# Minibinder design against a Rhodospirillaceae GNAT family N-acetyltransferase

This site on a GNAT family N-acetyltransferase from a Rhodospirillaceae bacterium poses a problem of mixed chemistry. Arginines and lysines lie among glutamates, hydrophobic side chains and exposed loop backbone, so a binder has to cover nonpolar surface without stranding charges or hydrogen-bonding groups. All structures and outcomes here are computed rather than measured, and real binding may differ.

Target sequence: MNTALQTLETERLILRPFVAADLAALTPIYGDAAVMAIRKLGVQTPAQTELELVAIIDHWARHGFGLWAVLDRRGGALLGECGLRYRAPVQAEDSEIEISYGLATAAWGRGLATEASLAAMAHGFDVIGLTEIVAVAKASNQASHWVMEKLGMHLAETWGRDGLGRVKYIVNAEEFKKPAMRKTIHEAL

Starting 94-residue minibinder: SLSRKLNRAIEEIYDFMDWSERYRLENAILERDYEELERIVMNGAKAHPELIEIYKELIIALLEQDDDKKFFKKLKKILKAIEKRMRERERRRR

The two are predicted to dock like this:
């Protein structure tokens, strides 16, 4: 098992599989109220973060892909996570594969979520051989809608009530390989 | 594998759960751990009352799929608890 083969490089980022030593750097990111407010869940304790990191590493071990640690290319600081994950943790291969990201607030507004996600999705389609990727976000999270659209995804579904609105975006391998998307991927890598 | 209707209900709830919560829910269903399932559902509905209808739909989907008579009886108990809370919310509305 060679994690160097699973490392992705972009203009500004290094994406590598998570390791247990990343816990100390990940804990303040998952403990940040601003970061977690735009996600479905609240702030996580250090113990909850450790459980999530174990699950992230386990996904890589079981499936050969997962959520990447997103590092700043300059200096190697952990900026957050981005990657691909089965939606169901136990009967995983019966479920959809989701693109997901969560970056520290210092990384926002710089196009880094799009840059990381394009690299992760290209890897998923071209190397892992995935056929379809979904993304789910709060209907109120306009920034995520912009990212999903820049990834070439299209709105497939909406649901939820009383402030719980959710959207699902989807893209298949064929749609992702269109010439316009290939140019965008090239520029991000 | 789980039925389409059950998988749909689970996926709607997953959007409000972190990975460890998804793992706990899926395991509770697969292992027929009704105590854990009841705890997850009732605590979730308490923390997020707006999800109560989605939790009801999950339990109904489980009742339609599950043929284990002991688990079936426990699922009906959970459904009644959900319906009671829904009626209490309706009364407070007016």
């Amino acid at each position: 098992m060679n994690t160097a083969l699973q490392t992705l490089e972009t203009e500004r980022l290094i994406l590598r599989p998570f390791v247990a030593a990343d816990l100390a750097a990940l804990t303040p990111i998952y403990g940040d109220a601003a970061v977690m407010a735009i996600r479905k869940l609240g702030v996580q304790t250090p113990a909850q973060t450790e459980l999530e990191l174990v699950a992230i590493i386990d996904h890589w071990a079981r499936h050969g892909f997962g959520l990447w640690a997103v590092l700043d290319r300059r200096g190697g600081a952990l900026l957050g996570e981005c990657g691909l994950r089965y939606r169901a943790p136990v009967q995983a291969e019966d479920s959809e594969i989701e693109i997901s990201y969560g970056l520290a607030t210092a990384a926002w507004g710089r196009g880094l979520a799009t840059e990381a996600s394009l690299a992760a999705m290209a890897h998923g389609f071209d190397v892992i051989g995935l056929t379809e990727i979904v993304a789910v976000a709060k209907a109120s999270n306009q920034a995520s809608h912009w990212v999903m659209e820049k990834l070439g995804m299209h709105l497939a579904e909406t649901w939820g009530r009383d402030g719980l609105g959710r959207v699902k975006y989807i893209v298949n391998a064929e749609e992702f390989k269109k010439p316009a998307m290939r140019k965008t991927i090239h520029e991000a890598l | 594998s789980l039925s389409r209707k059950l998988n749909r209900a689970i996926e709607e709830i997953y959007d409000f759960m972190d990975w460890s919560e998804r793992y706990r829910l899926e395991n509770a269903i697969l292992e027929r751990d009704y105590e854990e399932l009841e705890r997850i559902v009732m605590n979730g509905a308490k923390a997020h009352p707006e999800l109560i209808e989605i939790y009801k739909e999950l339990i109904i989907a489980l009742l339609e799929q599950d043929d284990d008579k002991k688990f079936f009886k426990k699922l009906k108990k959970i459904l009644k608890a959900i319906e009671k809370r829904m009626r209490e919310r309706e009364r407070r509305r007016r």

Each trial mutates the parent sequence, meaning the best binder design so far, and is compared with it.

## Helices 1 and 2 at the interface

Trial 1 evaluates S20R with Y23L, and the predicted effect on binding is unfavorable. Both sit in binder helix 2, where S20 grazes target E52 and Y23 rests on target P89 and V90. Leucine may cover that loop less well than a ring, but the variant cannot be placed reliably and neither mutation is isolated.

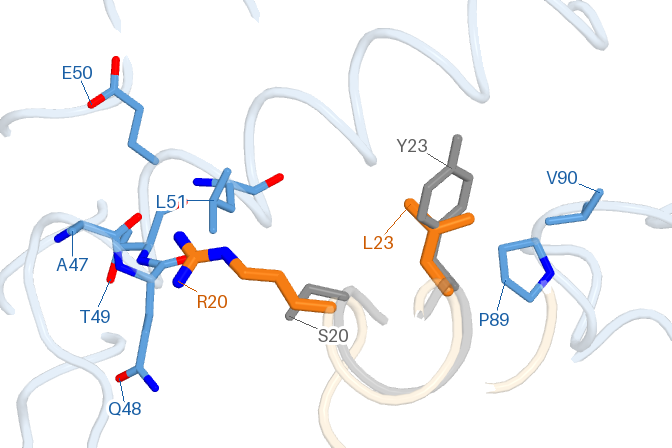
Y23L and S20R are overlaid on the parent pose near target L51, P89 and V90, with old side chains gray, new ones orange and target residues blue. Each close-up shows one of several predicted models, with close polar atoms joined by dashes; a bond that most other predictions lack is treated as absent in the text.

Trial 2, D15E with S20E, is flagged for a large drop in predicted affinity. In binder helix 1, D15 forms salt bridges with target K40 and R87. Glutamate keeps the charge but may overreach, while binder E20 could repel target E52. Both ideas are inferences, since the variant's pose is uncertain.

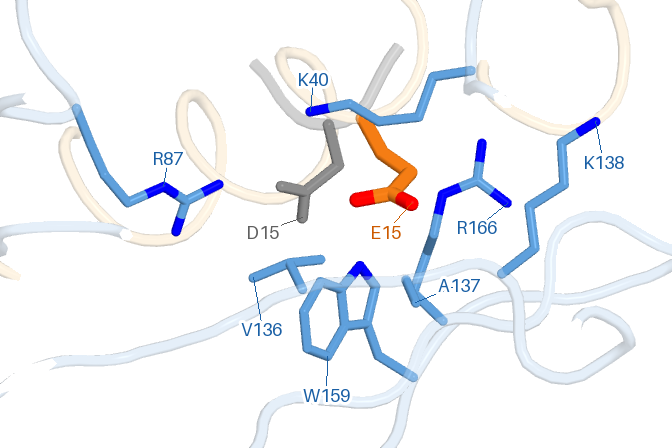
D15E is overlaid on the parent pose near target K40, R87, V136 and R166.

In trial 3, R8K is neutral for predicted binding. Either side chain at this helix 1 position pairs with target E157, and lysine avoids arginine's close approach to target K168. Either positive group appears adequate, and the parent sequence keeps R8.

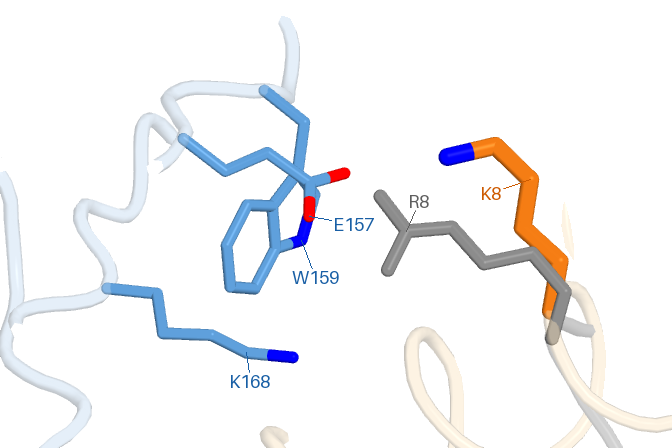
R8K is shown with target E157, W159 and K168.

## Helix 2 along the target's strand and loop

Trial 4, W19Y with E26D, is a predicted improvement over the parent sequence. Binder Y19 keeps much of tryptophan's packing, against target A55, H59, R85 and P89, and adds a hydrogen bond to the backbone of target Y86. The shorter binder D26 gives up a hydrogen bond to the target backbone at Q91, keeps the one at V90 and now touches P89.

Elsewhere, binder D15 gains a salt bridge to target R166, and binder D18 and S20 gain hydrogen bonds to target Q44 and E52, respectively. A better polar fit plausibly explains the gain, although credit cannot be divided. Both mutations are carried forward.

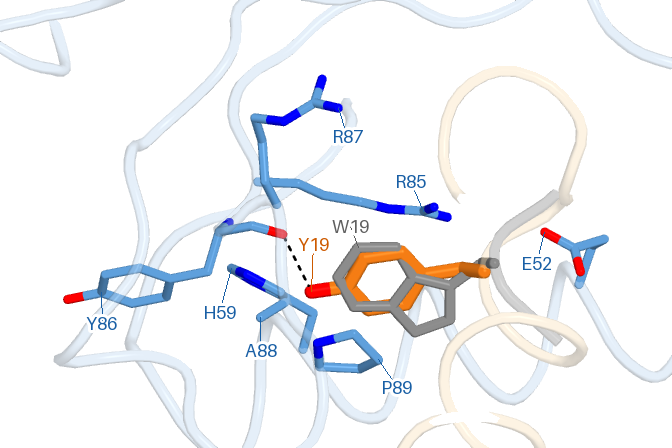
W19Y is shown with target H59, R85, Y86 and P89.

Trial 5 tests Y19M with D26M, and the computed verdict is strongly unfavorable. Binder M19 reaches target I56 and L67, and binder M26 still touches target V90, but the hydrogen bonds to the target's Y86 and V90 backbone disappear. Nonpolar contact seems a poor substitute for these directional bonds.

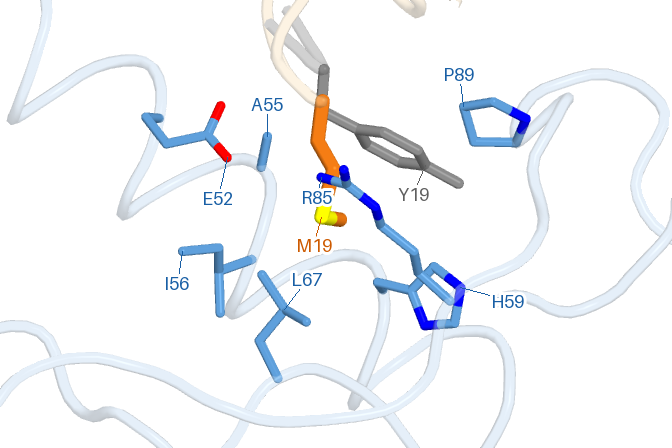
Y19M is shown with target A55, I56, H59, L67 and R85.

For trial 6, S20R with L30N, predicted affinity goes down. Binder S20 hydrogen-bonds to target E52, whereas arginine lies against target L51, and binder D18 and Y19 also lose hydrogen bonds. Binder position 30 only brushes the target before and after, so disruption around position 20 is the likelier cause.

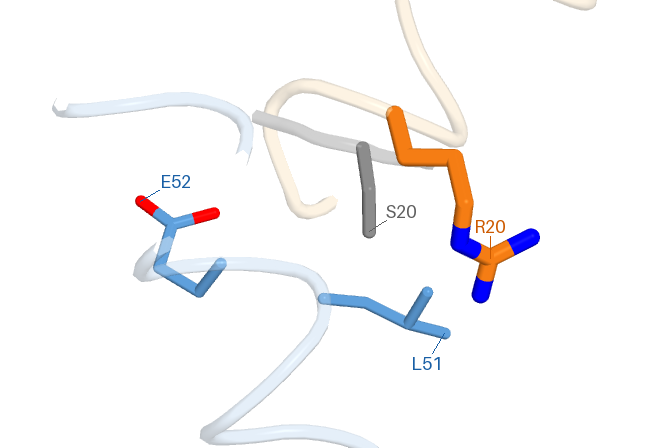
S20R is shown beside target L51 and E52.

In trial 7, D15E with D26I is strongly unfavorable for modelled binding. In the parent sequence, D15 pairs with target K40, R87 and R166, and D26 bonds to the backbone of target V90. One mutation lengthens an acid and the other removes a hydrogen-bond acceptor. With no dependable pose, their separate effects are unknown.

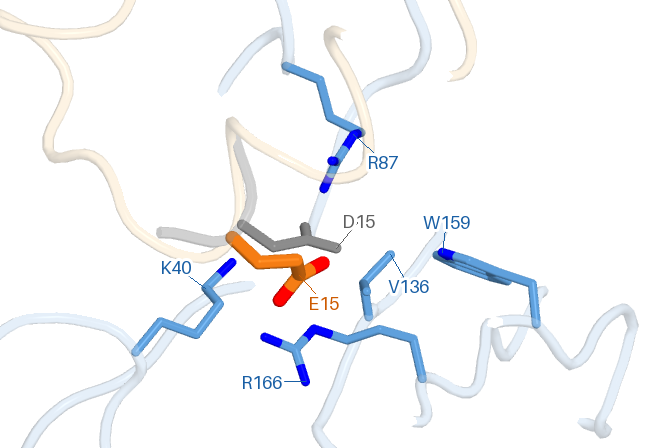
D15E is superimposed on the parent pose among target K40, R87 and R166.

Trial 8, R22W with Y23M, marks a steep predicted decline from the parent sequence. Binder R22 pairs with target E98 and bonds to the backbone of target R87, while binder Y23 bonds to target R62. Both lie against target P89. The replacements remove the charge and the hydroxyl, a plausible cost, though the new contacts cannot be resolved.

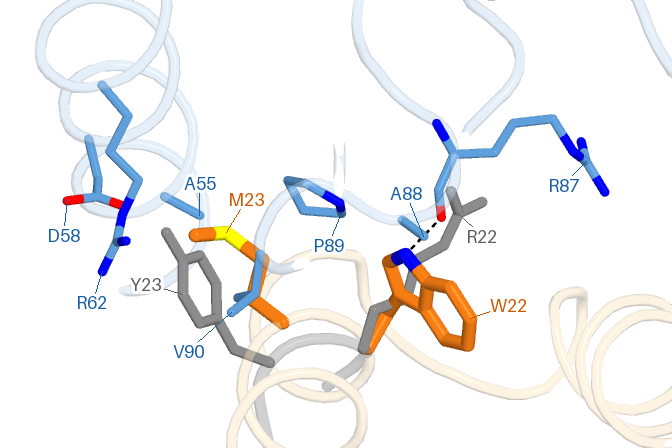
R22W and Y23M are shown with target R62, R87, P89 and V90.

## Helices 1 and 4 alongside helix 2

Trial 9 examines Y14W with E57D, and the prediction is unfavorable. Binder position 14 in helix 1 still packs against target R87 and A88, and binder position 57 in helix 4 still pairs with target R161. These local contacts do not explain the result, although binder D26 loses its hydrogen bond and binder Y19 leaves target A55, suggesting a shift in fit.

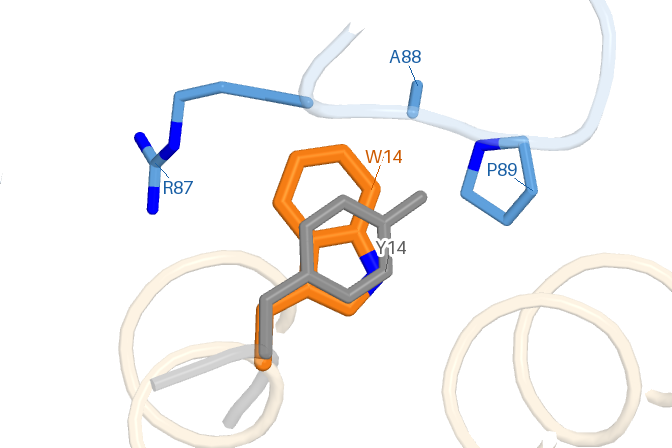
Y14W is shown against target R87, A88 and P89.

Trial 10, D26I with I54Q, is flagged as far lower in computed affinity. Isoleucine cannot reproduce aspartate's hydrogen bond to target V90, and glutamine replaces a nonpolar helix 4 contact with target R161. Either could matter, and the variant has no well-defined placement.

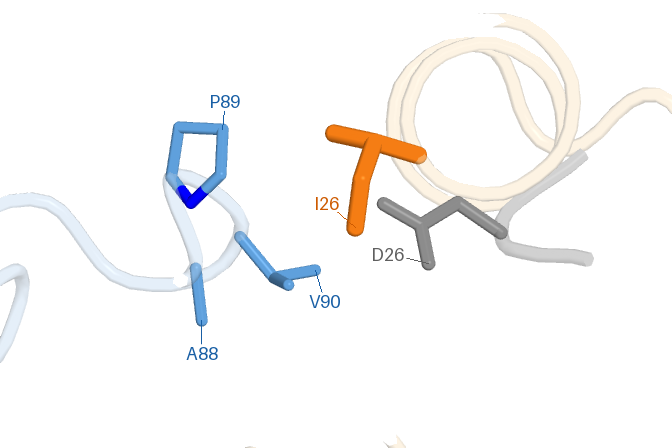
D26I is shown with target A88, P89 and V90.

In trial 11, F16Y is expected to be neutral for binding. This helix 1 ring keeps its contact with target L164 and loses the one with target R166. The hydroxyl finds no evident partner, and F16 stays.

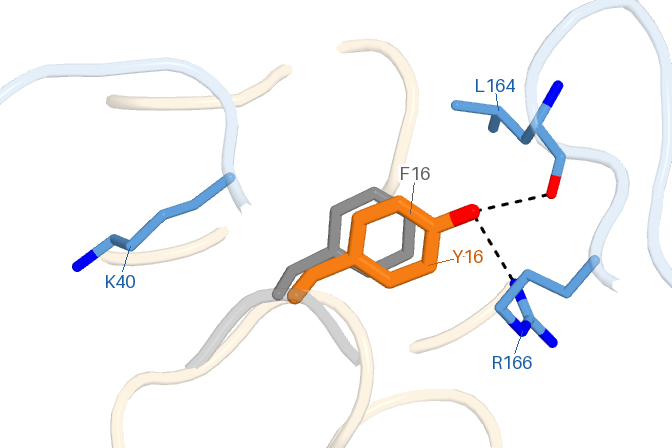
F16Y is shown with target K40, L164 and R166.

## The junction of helices 1 and 2 and its surroundings

Trial 12, E12D with S20N, improves on the parent sequence in predicted affinity. Binder E12 rests on target W159 and pairs with target R161, whereas aspartate hydrogen-bonds to W159 and pairs with target R166. Binder N20 trades serine's bonds to target E52 for packing on target L51 and a bond to its backbone. Binder D18 and Y19 lose hydrogen bonds, but the new arrangement apparently compensates. The mutations are carried forward together.

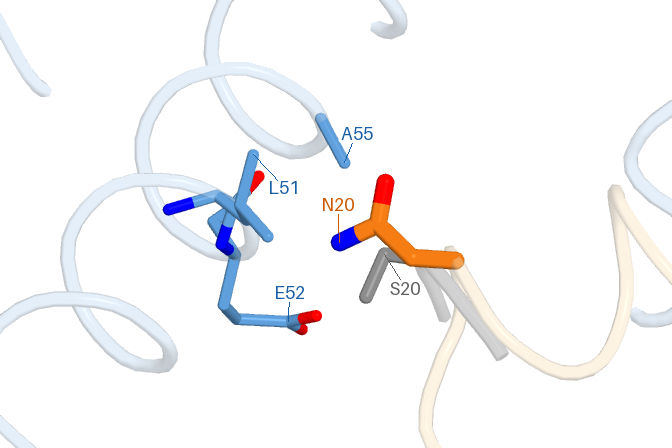
S20N is shown with target L51, E52 and A55.

Trial 13 assesses Y19T with D26L, and the modelled effect is strongly unfavorable. Threonine is probably too short to span tyrosine's contacts with target H59, Y86 and P89, and the leucine side chain cannot hydrogen-bond to target V90. No trustworthy pose is available to check either explanation.

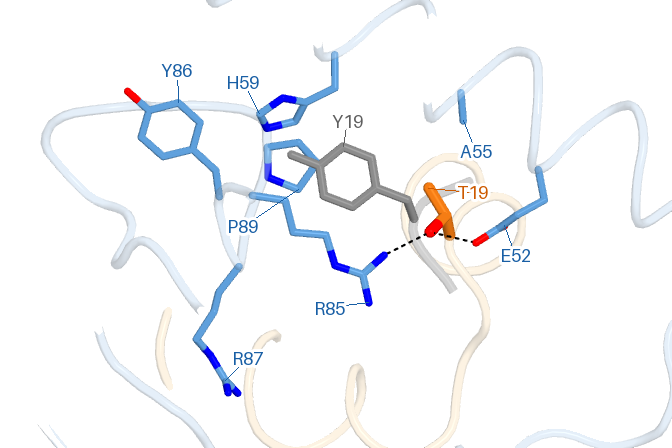
Y19T is shown with target H59, R85, Y86 and P89.

With D15W and Y19W in trial 14, predicted affinity falls sharply. Binder W15 lies against target K40, V136, A137 and K138 but forfeits the salt bridges to target R87 and R166. Binder W19 lacks the bond to target Y86, and binder F16 loses its packing. The added bulk seems not to repay the lost polar interactions.

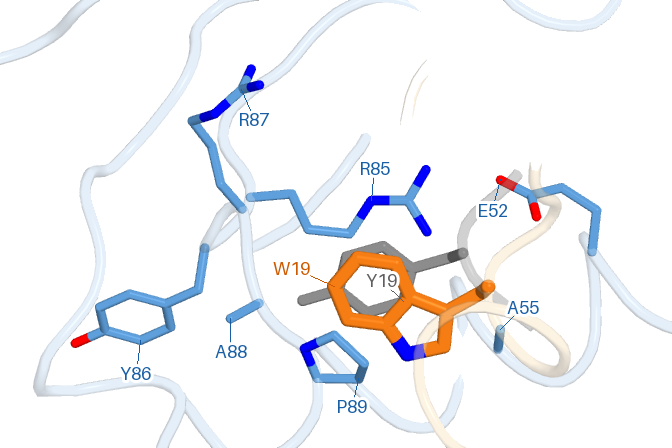
Y19W is shown with target A55, R85, Y86, A88 and P89.

In trial 15, D15Y with N20I is unfavorable for predicted binding. Binder Y15 exchanges its salt bridges for packing and a backbone bond at target K138. Binder I20 touches target L51 without hydrogen-bonding to it. New salt bridges from binder E11 to target R87 and K168 apparently cannot offset the losses.

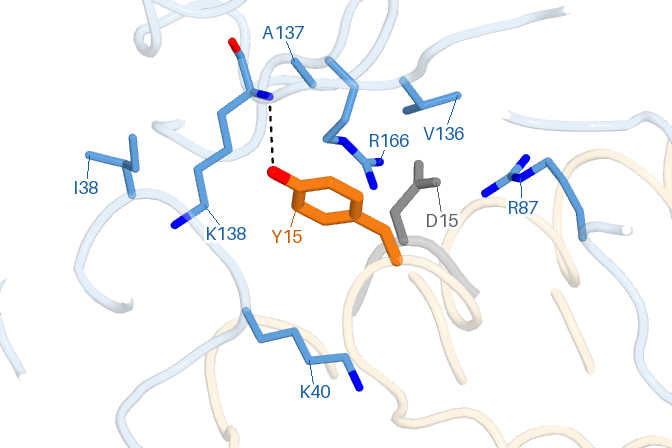
D15Y is shown with target R87, V136, A137, K138 and R166.

Trial 16, Y23K with D26I, is a large computed decline from the parent sequence. It removes both the ring lying on target P89 and V90 and the acid bonded to that loop's backbone. The binder's placement becomes uncertain, as in every trial containing D26I, although that mutation is never tested alone.

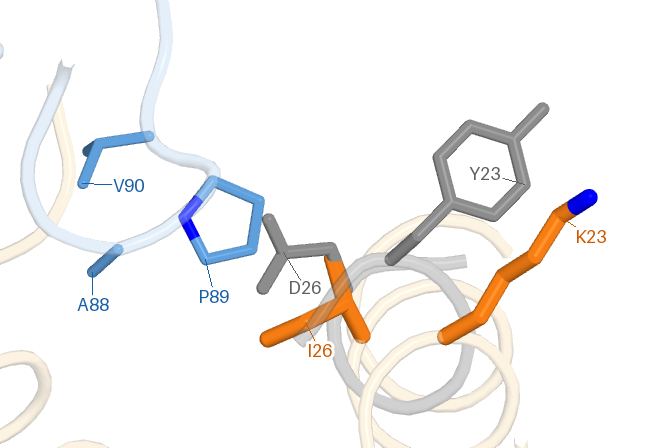
D26I and Y23K are shown with target A88, P89 and V90.

## Helix 4 and the loop after helix 1

Trial 17 evaluates E53M, and the predicted effect is neutral. In binder helix 4, E53 only skims target R161, and methionine makes no lasting contact. The position appears peripheral, and E53 is retained.

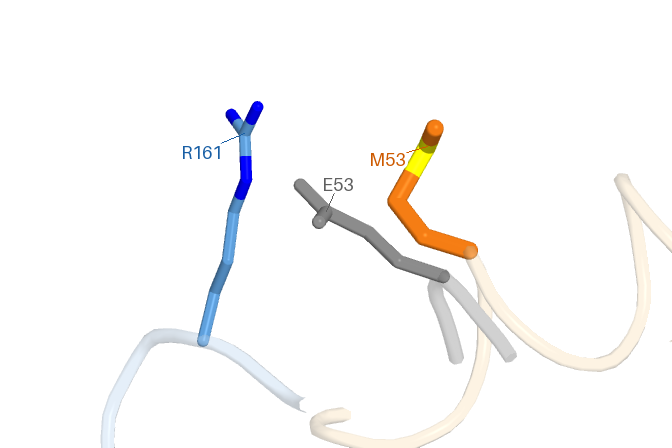
E53M is shown near target R161.

For trial 18, D18M, predicted affinity goes up. Binder D18, in the loop between helices 1 and 2, sits close to the like charge of target E52. Methionine removes that charge and packs against target Y30, M36, L41, Q44 and E52, while binder Y19 and N20 regain hydrogen bonds to target E52. Relieved repulsion and added packing probably both contribute. The gain belongs to this mutation alone, and it is kept.

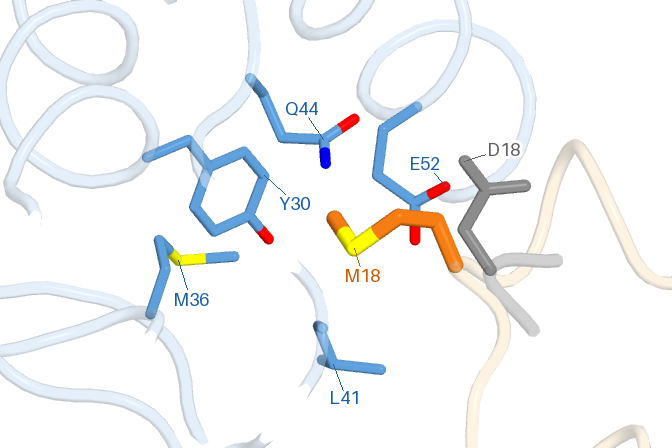
D18M is shown among target Y30, M36, L41, Q44 and E52.

## The interface as a whole

The best design carries E12D, D18M, W19Y, S20N and E26D. It is predicted to bind far better than the starting design, with a confidently modelled interface.

Final sequence: SLSRKLNRAIEDIYDFMMYNERYRLDNAILERDYEELERIVMNGAKAHPELIEIYKELIIALLEQDDDKKFFKKLKKILKAIEKRMRERERRRR

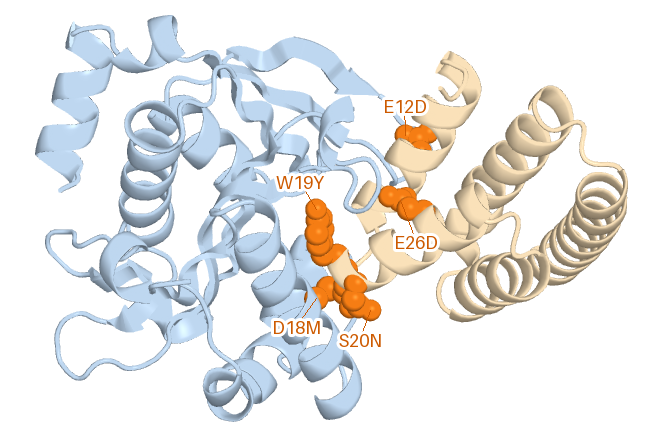
The final complex is shown with the target pale blue, the binder pale orange and side chains that differ from the start as orange spheres.

The predictions favor an interface carried by binder helices 1 and 2 and their connecting loop. In helix 1, they favor short acids: D12 facing target W159 and R166, and D15 facing target R87 and R166. Binder Y14 and F16 supply aromatic packing, and either arginine or lysine at binder position 8 serves target E157. At binder position 18, they prefer a flexible nonpolar side chain to an acid beside target E52.

In helix 2, they favor tyrosine at 19 and aspartate at 26 to engage the target backbone, with a small polar residue at 20. They also support retaining binder R22 for target E98 and binder Y23 for target P89 and V90. They disfavor longer or aromatic residues at binder position 15, replacing Y19, large or hydrophobic residues at 20, and nonpolar residues at 26. Most of these preferences rest on paired mutations, so the most direct evidence is for methionine at 18.